Researcher: The surface this nanobody covers is largely helical, with hydrophobic side chains beside acidic ones. It belongs to DNA-directed RNA polymerase III subunit rpc9, from Dictyosteliaceae.

The target: MKIIKKDKEEIITNFEVLQLLKHKRRIEEQVLLNEFVNNVIRYLETTPASKQTIESVKECKKSVTKLADTSGCKILTGEMLQILNIAPSSEVEVHLVIEDCEDRIDAKEVLKEIKNSLGEEAVIRDEDNL

The starting nanobody: EVQLVESGGGLVQPGGSLRLSCAASGRTFGITIGGWYRQAPGKGRELVAGINRKGKVLGYADSVKGRFTISRDNAKNTLYLQMNSLRPEDTAVYYCAFKDRSLYGGGYGGMNYWGQGTLVTVSS

The two are predicted to dock like this:
């Protein structure tokens, strides 16, 4: 999820949204709002955000940025957001989140850093056993 | 915006071949990476193959490597999947998808445009 504010862009990841919603104070009489929040939490629990921690997100940002610096490129803020939200598990998926990846950075090395920091992720969007 | 129409699905015997096509129309100048996905009954949507704007194959799922070939014709804004040596486990609805360079987010894997799917059934 991307949030843009007047004076500067503030981008929060699905992990940050999940943490905010899990710690949201509930008012029991707000039945429809509470149900909506529960539905968003349930969705986010199916995404890579549910397997992340403050430490793993921090390490991912650090290691991918370092790899980019040694490759002579800069990872854009939107690209980093997508790396964290998607947690690419294949080279094709790395190409989807880093624009013109083949001209900028080795997708295989990026994937390695993602796996080392975030761990191997199984993305469960619609339940594998529908 | 961009509309994707798949064709070429159908019923085929094991060992047979099919060629899927995906025609893109509309404001296609921003599309970049194209891909094929499939969804078997009761399973999640799976990436089958991806190809960049220049026609370089970015990868295949291990289960189809050596049997399927992704290609594209940019003059026709069309994405192809040649499927050879088909097996019953290849039975699925096949979806084409494209990334738009100007968009973030999207469905599976960050793809922005999706077709409605074409059914491939591999059965005796």
């Amino acid at each position: 999820m991307k949030i843009i504010k007047k004076d500067k862009e503030e981008i929060i990841t699905n992990f940050e949204v999940l943490q905010l919603l899990k710690h949201k104070r509930r008012i029991e009489e707000q039945v429809l709002l509470n149900e909506f929040v529960n539905n968003v939490i349930r969705y986010l629990e199916t995404t890579p955000a549910s397997k992340q921690t403050i430490e793993s997100v921090k390490e991912c940002k650090k290691s991918v940025t370092k790899l980019a610096d040694t490759s002579g490129c800069k990872i854009l803020t939107g690209e980093m957001l997508q790396i964290l939200n998607i947690a690419p598990s294949s080279e094709v998926e790395v190409h989807l989140v880093i624009e013109d990846c083949e001209d900028r950075i080795d997708a295989k090395e990026v994937l390695k850093e993602i796996k080392n920091s975030l761990g191997e992720e199984a993305v469960i969007r619609d339940e594998d056993n529908l | 915006e961009v509309q994707l129409v798949e064709s070429g699905g159908g019923l085929v015997q094991p060992g047979g071949s099919l060629r899927l096509s995906c025609a893109a129309s509309g404001r296609t100048f921003g599309i970049t990476i194209g891909g094929w996905y499939r969804q078997a009954p009761g399973k999640g949507r799976e990436l089958v193959a991806g190809i960049n704007r220049k026609g370089k194959v970015l990868g295949y799922a291990d289960s189809v490597k050596g049997r399927f070939t992704i290609s594209r014709d940019n003059a026709k804004n069309t994405l192809y999947l040649q499927m050879n040596s088909l097996r019953p486990e290849d039975t699925a609805v096949y979806y084409c998808a494209f990334k738009d360079r100007s968009l973030y987010g999207g469905g599976y894997g960050g793809m922005n445009y999706w077709g409605q799917g074409t059914l491939v059934t591999v059965s005796s």

How do they meet?

Modeller: All structures and outcomes here are computed, not measured by experiment. Numbering is sequential along each chain, with no antibody scheme. The binder's Ile33, Leu47, Leu58, Lys99 and Met111 gather around target Val92, His95 and Leu96, while its Asn52 and Lys56 engage target Glu102.

Researcher: Does changing the binder's asparagine 52 to lysine, in CDR2, strengthen its hold?

Modeller: No, predicted binding gets weaker. Asn52 hydrogen-bonds to target Glu102, whereas the lysine variant has no reliable pose. The charges are complementary, but lysine may be too long to use that partner.

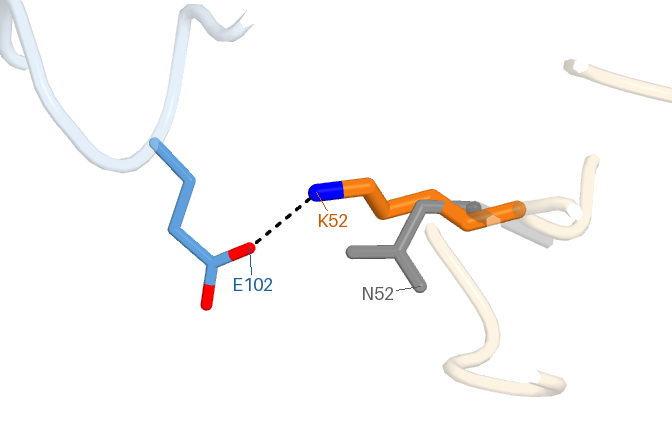
Asparagine 52 to lysine near target Glu102, with the old side chain gray, the new one orange and target residues blue. In every panel, a dashed line is a polar contact in that particular model; a bond that most other predictions lack is treated as absent in the text.

Researcher: Tell me whether leucine 58 to aspartate, with glycine 109 to arginine in CDR3, improves affinity.

Modeller: No, predicted affinity drops sharply. Leu58, in CDR2, rests on target His95, and Gly109 grazes target Ile86, Leu96 and Arg125. The variant cannot be placed confidently. Either new charge could disturb hydrophobic packing, and this trial cannot separate them.

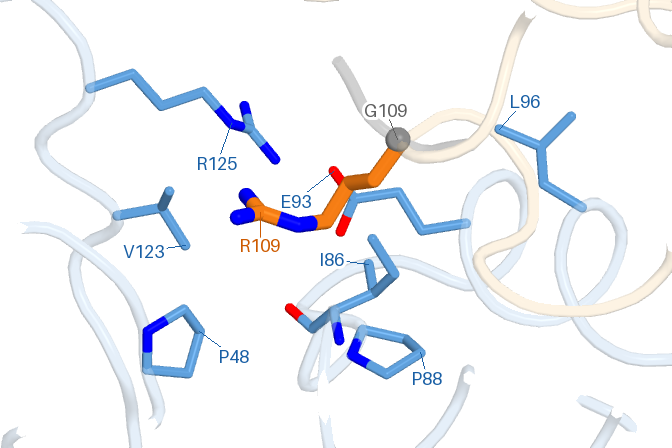
Glycine 109 to arginine, overlaid on the earlier pose, near target Ile86, Leu96 and Arg125.

Researcher: Would glycine 107 to isoleucine and glycine 110 to leucine, both in CDR3, make the binder better?

Modeller: Probably, yes, and this becomes the current lead. The glycines offer little contact. In a shifted pose, Ile107 meets target Tyr43, and Leu110 lies against target Ile86, Glu93, Leu96 and Val97. Covering this mostly nonpolar surface plausibly helps, though neither replacement can take sole credit.

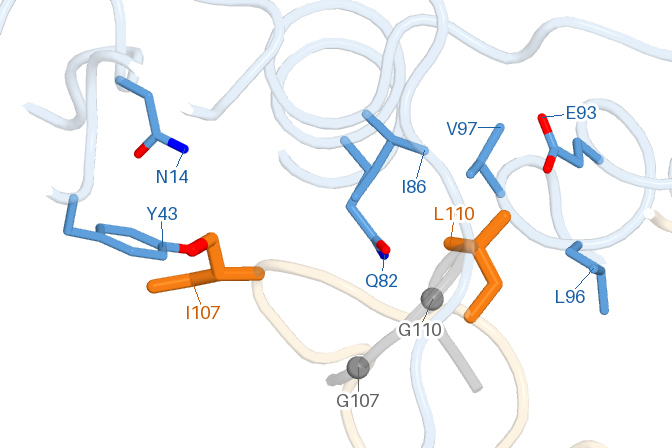
Glycine 107 to isoleucine and glycine 110 to leucine, with target Tyr43, Ile86, Glu93, Leu96 and Val97.

Researcher: Does leucine 58 to isoleucine tighten the hold?

Modeller: No, modelled binding weakens. Isoleucine keeps the contact with target His95 and adds Val92, so the contacts alone do not explain the loss. Branching closer to the backbone may fit less well.

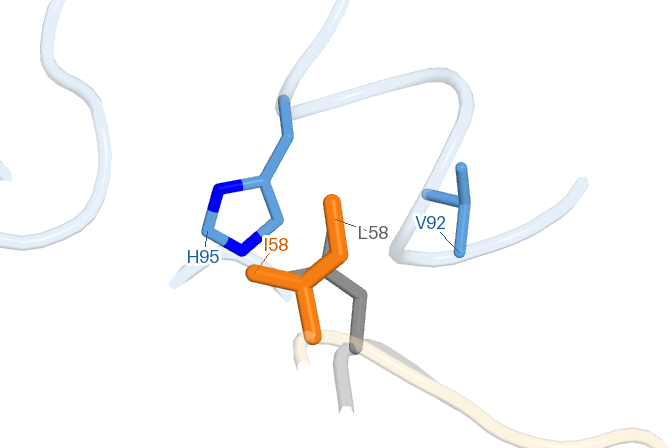
Leucine 58 to isoleucine beside target Val92 and His95.

Researcher: Is affinity improved by arginine 53 to threonine, in CDR2, together with leucine 110 to asparagine?

Modeller: No, computed affinity falls steeply, and no dependable pose emerges. Arg53 only brushes target Asp100, while Leu110 covers the patch around target Ile86 and Leu96. A polar amide on that patch is a likely cost, but the threonine may contribute too.

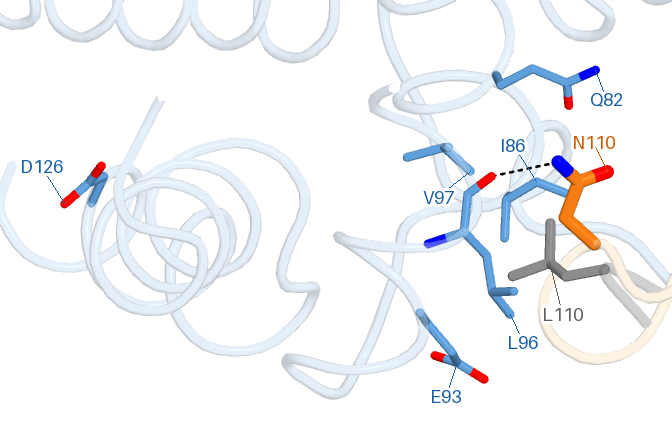
Leucine 110 to asparagine among target Ile86, Glu93, Leu96 and Val97.

Researcher: Would leucine 58 to threonine give a better binder?

Modeller: Probably not; it looks far worse. Leucine leans on target His95, but with threonine the binder's placement is uncertain. A shorter, more polar side chain may cover the histidine ring poorly.

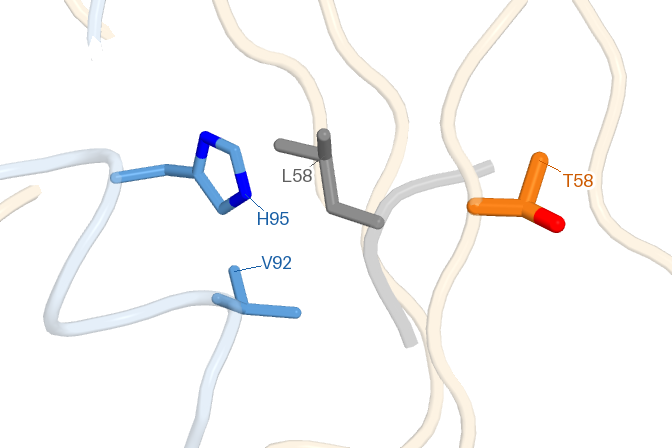
Leucine 58 to threonine, overlaid on the earlier pose, with target Val92 and His95.

Researcher: Does isoleucine 33 to tyrosine, in CDR1, strengthen binding?

Modeller: No, binding is predicted to be much weaker. Ile33 sits against target His95 and Leu96, and the tyrosine variant finds no convincing pose. This central spot may lack room for an aromatic ring.

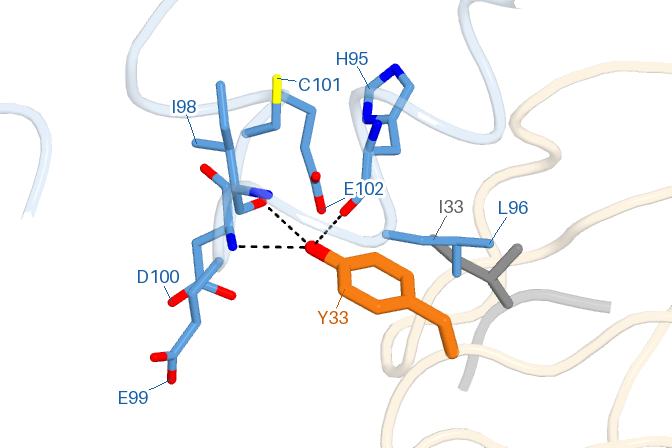
Isoleucine 33 to tyrosine near target His95, Leu96 and Glu102.

Researcher: Tell me whether methionine 111 to tryptophan, in CDR3, improves affinity.

Modeller: Yes, predicted affinity improves, making this the current lead. Methionine touches target Leu96, while tryptophan spans Val92 and Leu96, suggesting that its broad ring suits this hydrophobic surface. The pose shifts: framework Tyr37 reaches target Leu130, framework Arg45 forms a salt bridge with target Glu127, and Leu110 leaves target Val97.

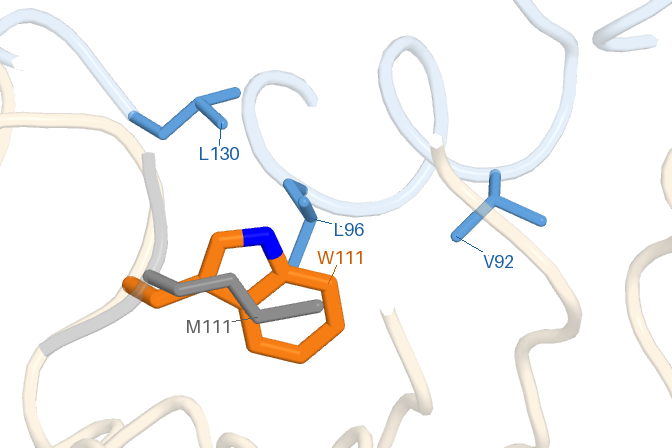
Methionine 111 to tryptophan with target Val92, Leu96 and Leu130.

Researcher: Would asparagine 52 to methionine plus leucine 58 to proline make it better?

Modeller: Probably not; it looks unchanged, so the current lead stays. Position 52 trades its hydrogen bond to target Glu102 for contact with His95. Pro58 keeps target His95 and adds Glu91 and Val92. The new packing may offset the lost bond, though the separate effects are unknown.

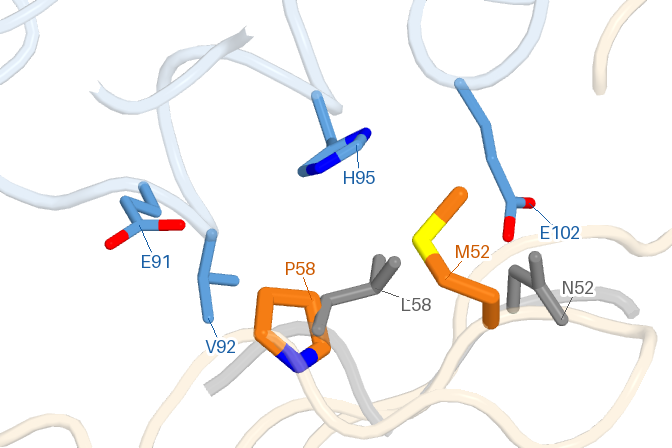
Asparagine 52 to methionine and leucine 58 to proline, with target Glu91, Val92, His95 and Glu102.

Researcher: With Trp111 now in the binder, does leucine 58 to threonine strengthen the hold?

Modeller: No, predicted binding is again much weaker. Leucine's contact with target His95 gives way to an unreliable pose, so threonine seems unsuitable in both backgrounds.

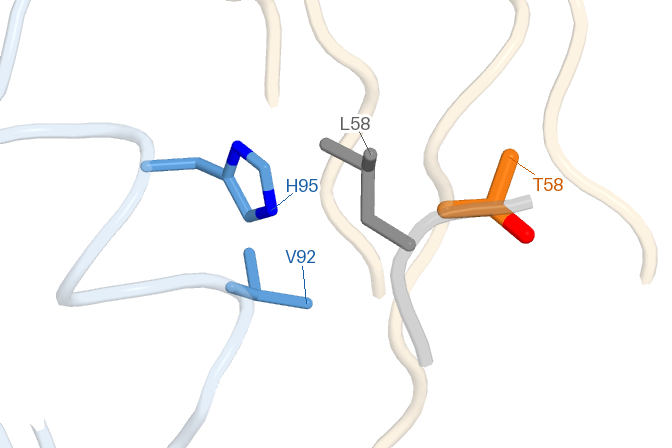
Leucine 58 to threonine beside target Val92 and His95.

Researcher: Does affinity improve on changing leucine 110 to tyrosine?

Modeller: No, modelled affinity drops. Leucine contacts target Ile86, Glu93, Leu96 and Leu130; tyrosine retains only Ile86 and Leu130. Its rigid ring may not settle where leucine does.

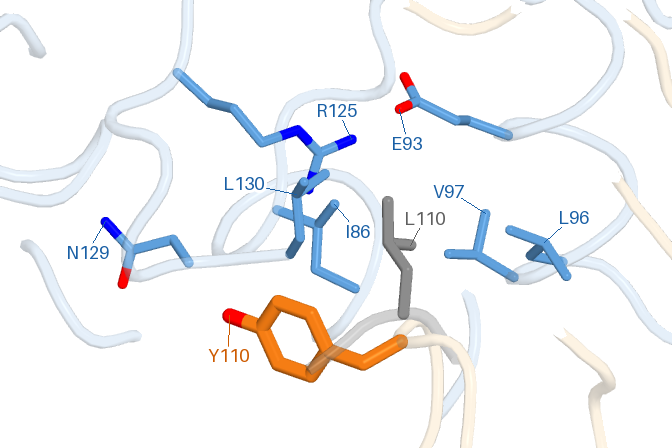
Leucine 110 to tyrosine among target Ile86, Glu93, Leu96 and Leu130.

Researcher: Would glycine 109 to serine make the binder better?

Modeller: Probably not; it looks about the same, and glycine stays. Both residues skim target Asn129 and Leu130, and serine also brushes Gln82. Such light contact apparently adds little.

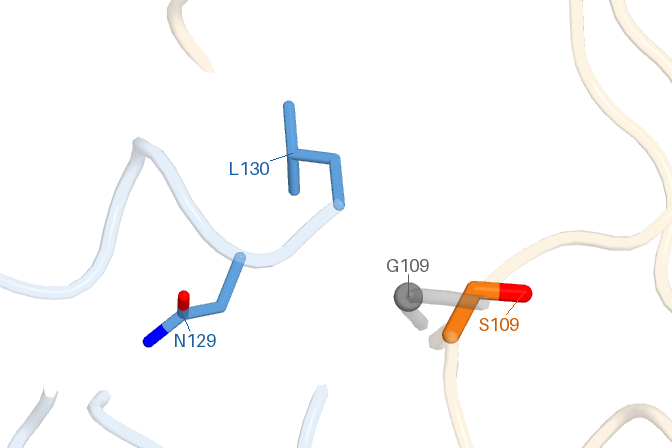
Glycine 109 to serine near target Asn129 and Leu130.

Researcher: Does glycine 59 to proline, in CDR2, strengthen binding?

Modeller: No, computed binding gets weaker. Glycine scarcely reaches target Val92, whereas proline presses on Glu91, and binder Lys56 gains a salt bridge to target Glu102. These gains do not explain the decline; proline may strain the backbone.

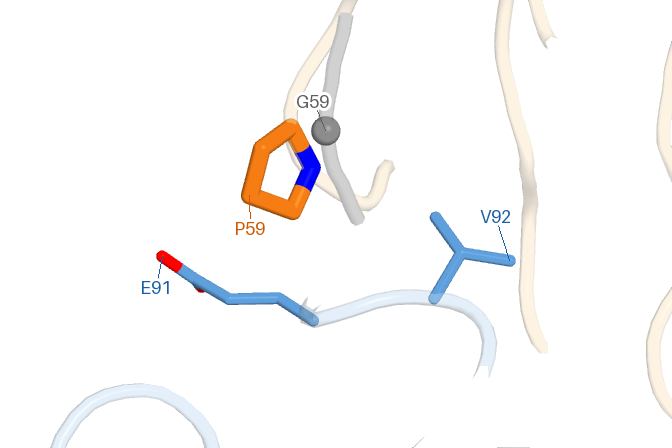
Glycine 59 to proline beside target Glu91 and Val92.

Researcher: Tell me whether leucine 110 to phenylalanine improves affinity.

Modeller: No, predicted affinity drops. Phenylalanine keeps leucine's partners and adds target Pro88, Val97 and Arg125, so lost contact is not the explanation. Taken with tyrosine, it suggests that shape matters more here than reach.

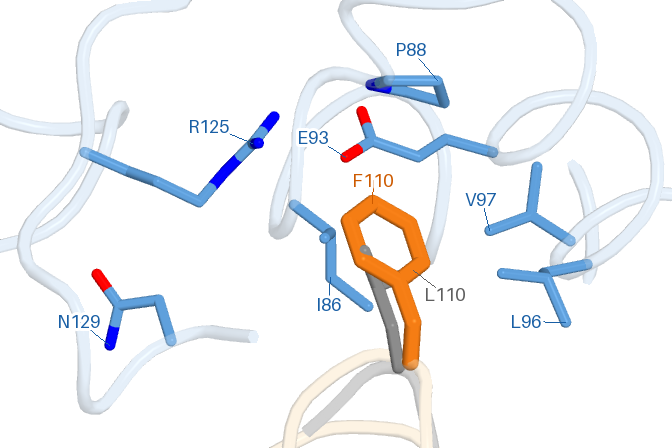
Leucine 110 to phenylalanine among target Ile86, Pro88, Leu96, Val97 and Arg125.

Researcher: Would glycine 50 to tyrosine, in CDR2, improve the binder?

Modeller: Probably, yes, and it becomes the current lead. Glycine hardly meets target Val92, while tyrosine lies against Val92 and His95, plausibly filling unused space. Binder Asn52 and Leu58 gain packing against target Glu102, and Tyr104 against target Gln82. The improvement comes despite Arg45 losing its salt bridge to target Glu127 and Leu110 its packing against target Leu130.

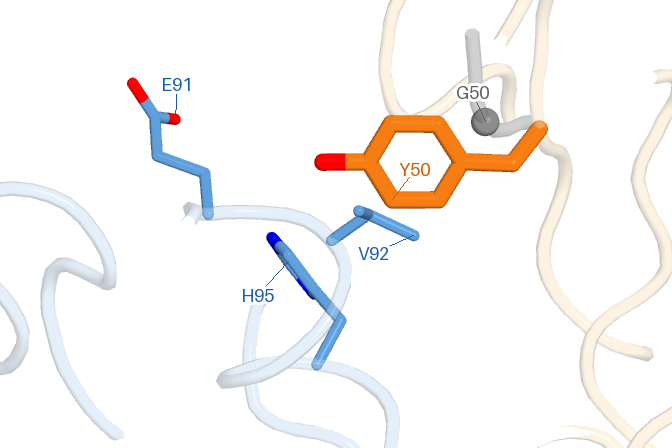
Glycine 50 to tyrosine with target Glu91, Val92 and His95.

Researcher: Does lysine 99 to tyrosine, in CDR3, strengthen the hold?

Modeller: No, modelled binding is far weaker. Both side chains contact target Leu96, and binder Lys56 and Arg101 gain packing against target Glu102 and Glu99, respectively. The contacts leave the loss unexplained, though a flexible, positive side chain may suit this acidic neighbourhood better.

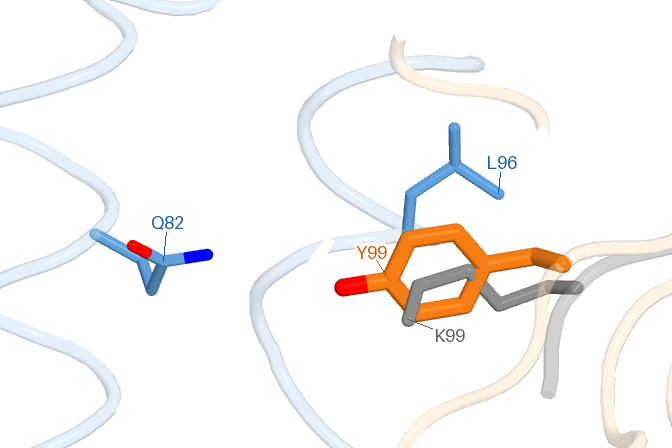
Lysine 99 to tyrosine near target Gln82 and Leu96.

Researcher: Is affinity improved by glycine 105 to valine, also in CDR3?

Modeller: No, predicted affinity is steady, and the replacement is not kept. The backbone hydrogen bond to target Gln82 survives, and valine adds contact with Ile86. Binder Leu110 regains packing against target Leu130, but it and Ile33 both lose target Leu96, so the changes may cancel.

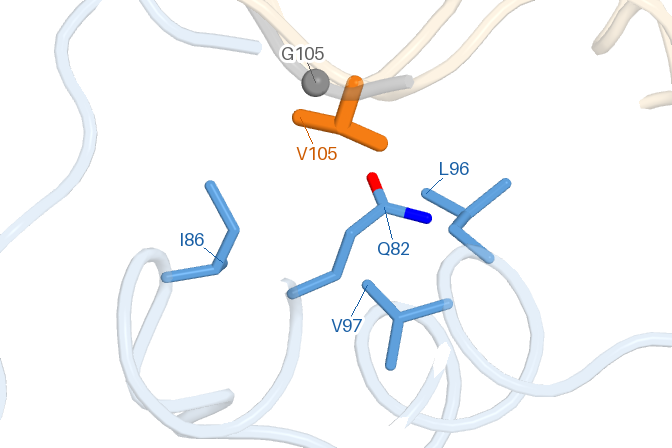
Glycine 105 to valine with target Gln82, Ile86 and Leu96.

Researcher: Would glycine 105 to tyrosine with leucine 110 to lysine make the binder better?

Modeller: Probably not; it looks much worse. The pose shifts, and position 105 exchanges its backbone bond to target Gln82 for contact with Gly78 and Leu81. Lys110 touches target Leu130 but gives up Ile86, Glu93 and Leu96, and sits near the like charge of target Arg125. Binder residues 110 and 111 also lose their backbone hydrogen bonds with target Leu130. Repulsion is plausible, but either replacement could be responsible.

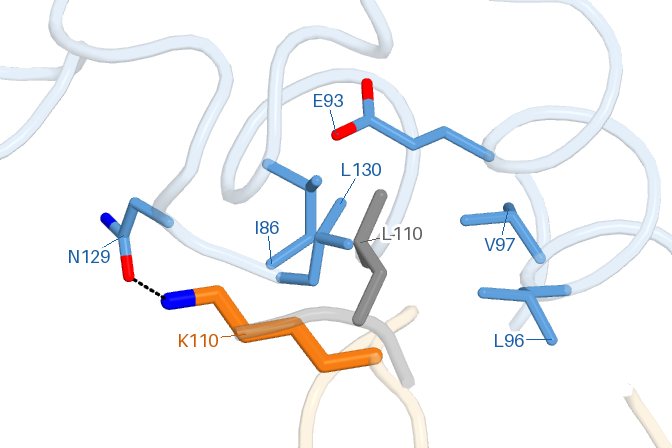
Leucine 110 to lysine among target Ile86, Glu93, Leu96 and Leu130.

Researcher: Which design comes out best overall?

Modeller: The one carrying glycine 50 to tyrosine, glycine 107 to isoleucine, glycine 110 to leucine and methionine 111 to tryptophan. It is predicted to bind far better than the start, with a confidently modelled interface.

Its sequence: EVQLVESGGGLVQPGGSLRLSCAASGRTFGITIGGWYRQAPGKGRELVAYINRKGKVLGYADSVKGRFTISRDNAKNTLYLQMNSLRPEDTAVYYCAFKDRSLYGGIYGLWNYWGQGTLVTVSS

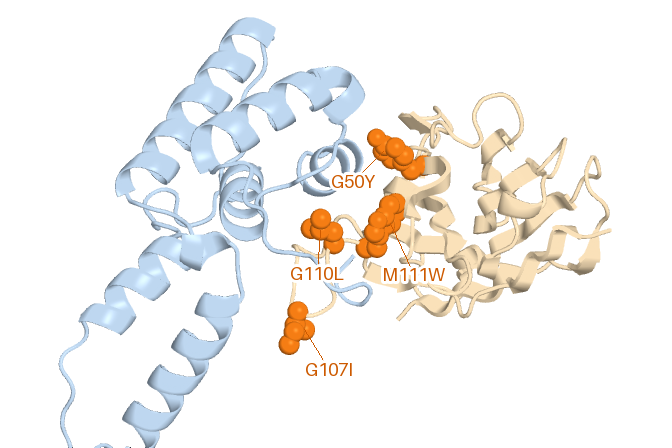
The whole final complex, with the target pale blue, the binder pale orange and side chains that differ from the start as orange spheres.

Researcher: What does this target want from a binder?

Modeller: The predictions favor well-fitted hydrophobic cover over target Ile86, Val92, His95 and Leu96. On the binder, that means aromatic rings at 50 and 111, isoleucine at 33, and leucine at 58 and 110. Ile107 arrives together with Leu110, so its own value is uncertain.

Around that core, the favored design keeps Lys99 against target Leu96 and answers the acidic rim: binder Asn52 hydrogen-bonds to target Glu102, while its Arg53 and Arg101 form salt bridges with target Asp100 and Glu99. The CDR3 backbone bonds to target Gln82 and Leu130, and framework Tyr37, Arg45 and Trp114 surround that same Leu130.

The predictions argue against tyrosine at binder positions 33 and 99, aromatic rings at 110, lysine at 52, threonine or isoleucine at 58, and proline at 59. Aspartate at 58 and polar or charged residues at 110 also look unfavorable, though that evidence comes only from paired replacements. Extra contacts alone are a poor guide: the predictions favor adding bulk where there appears to be room, while preserving the packing already in place.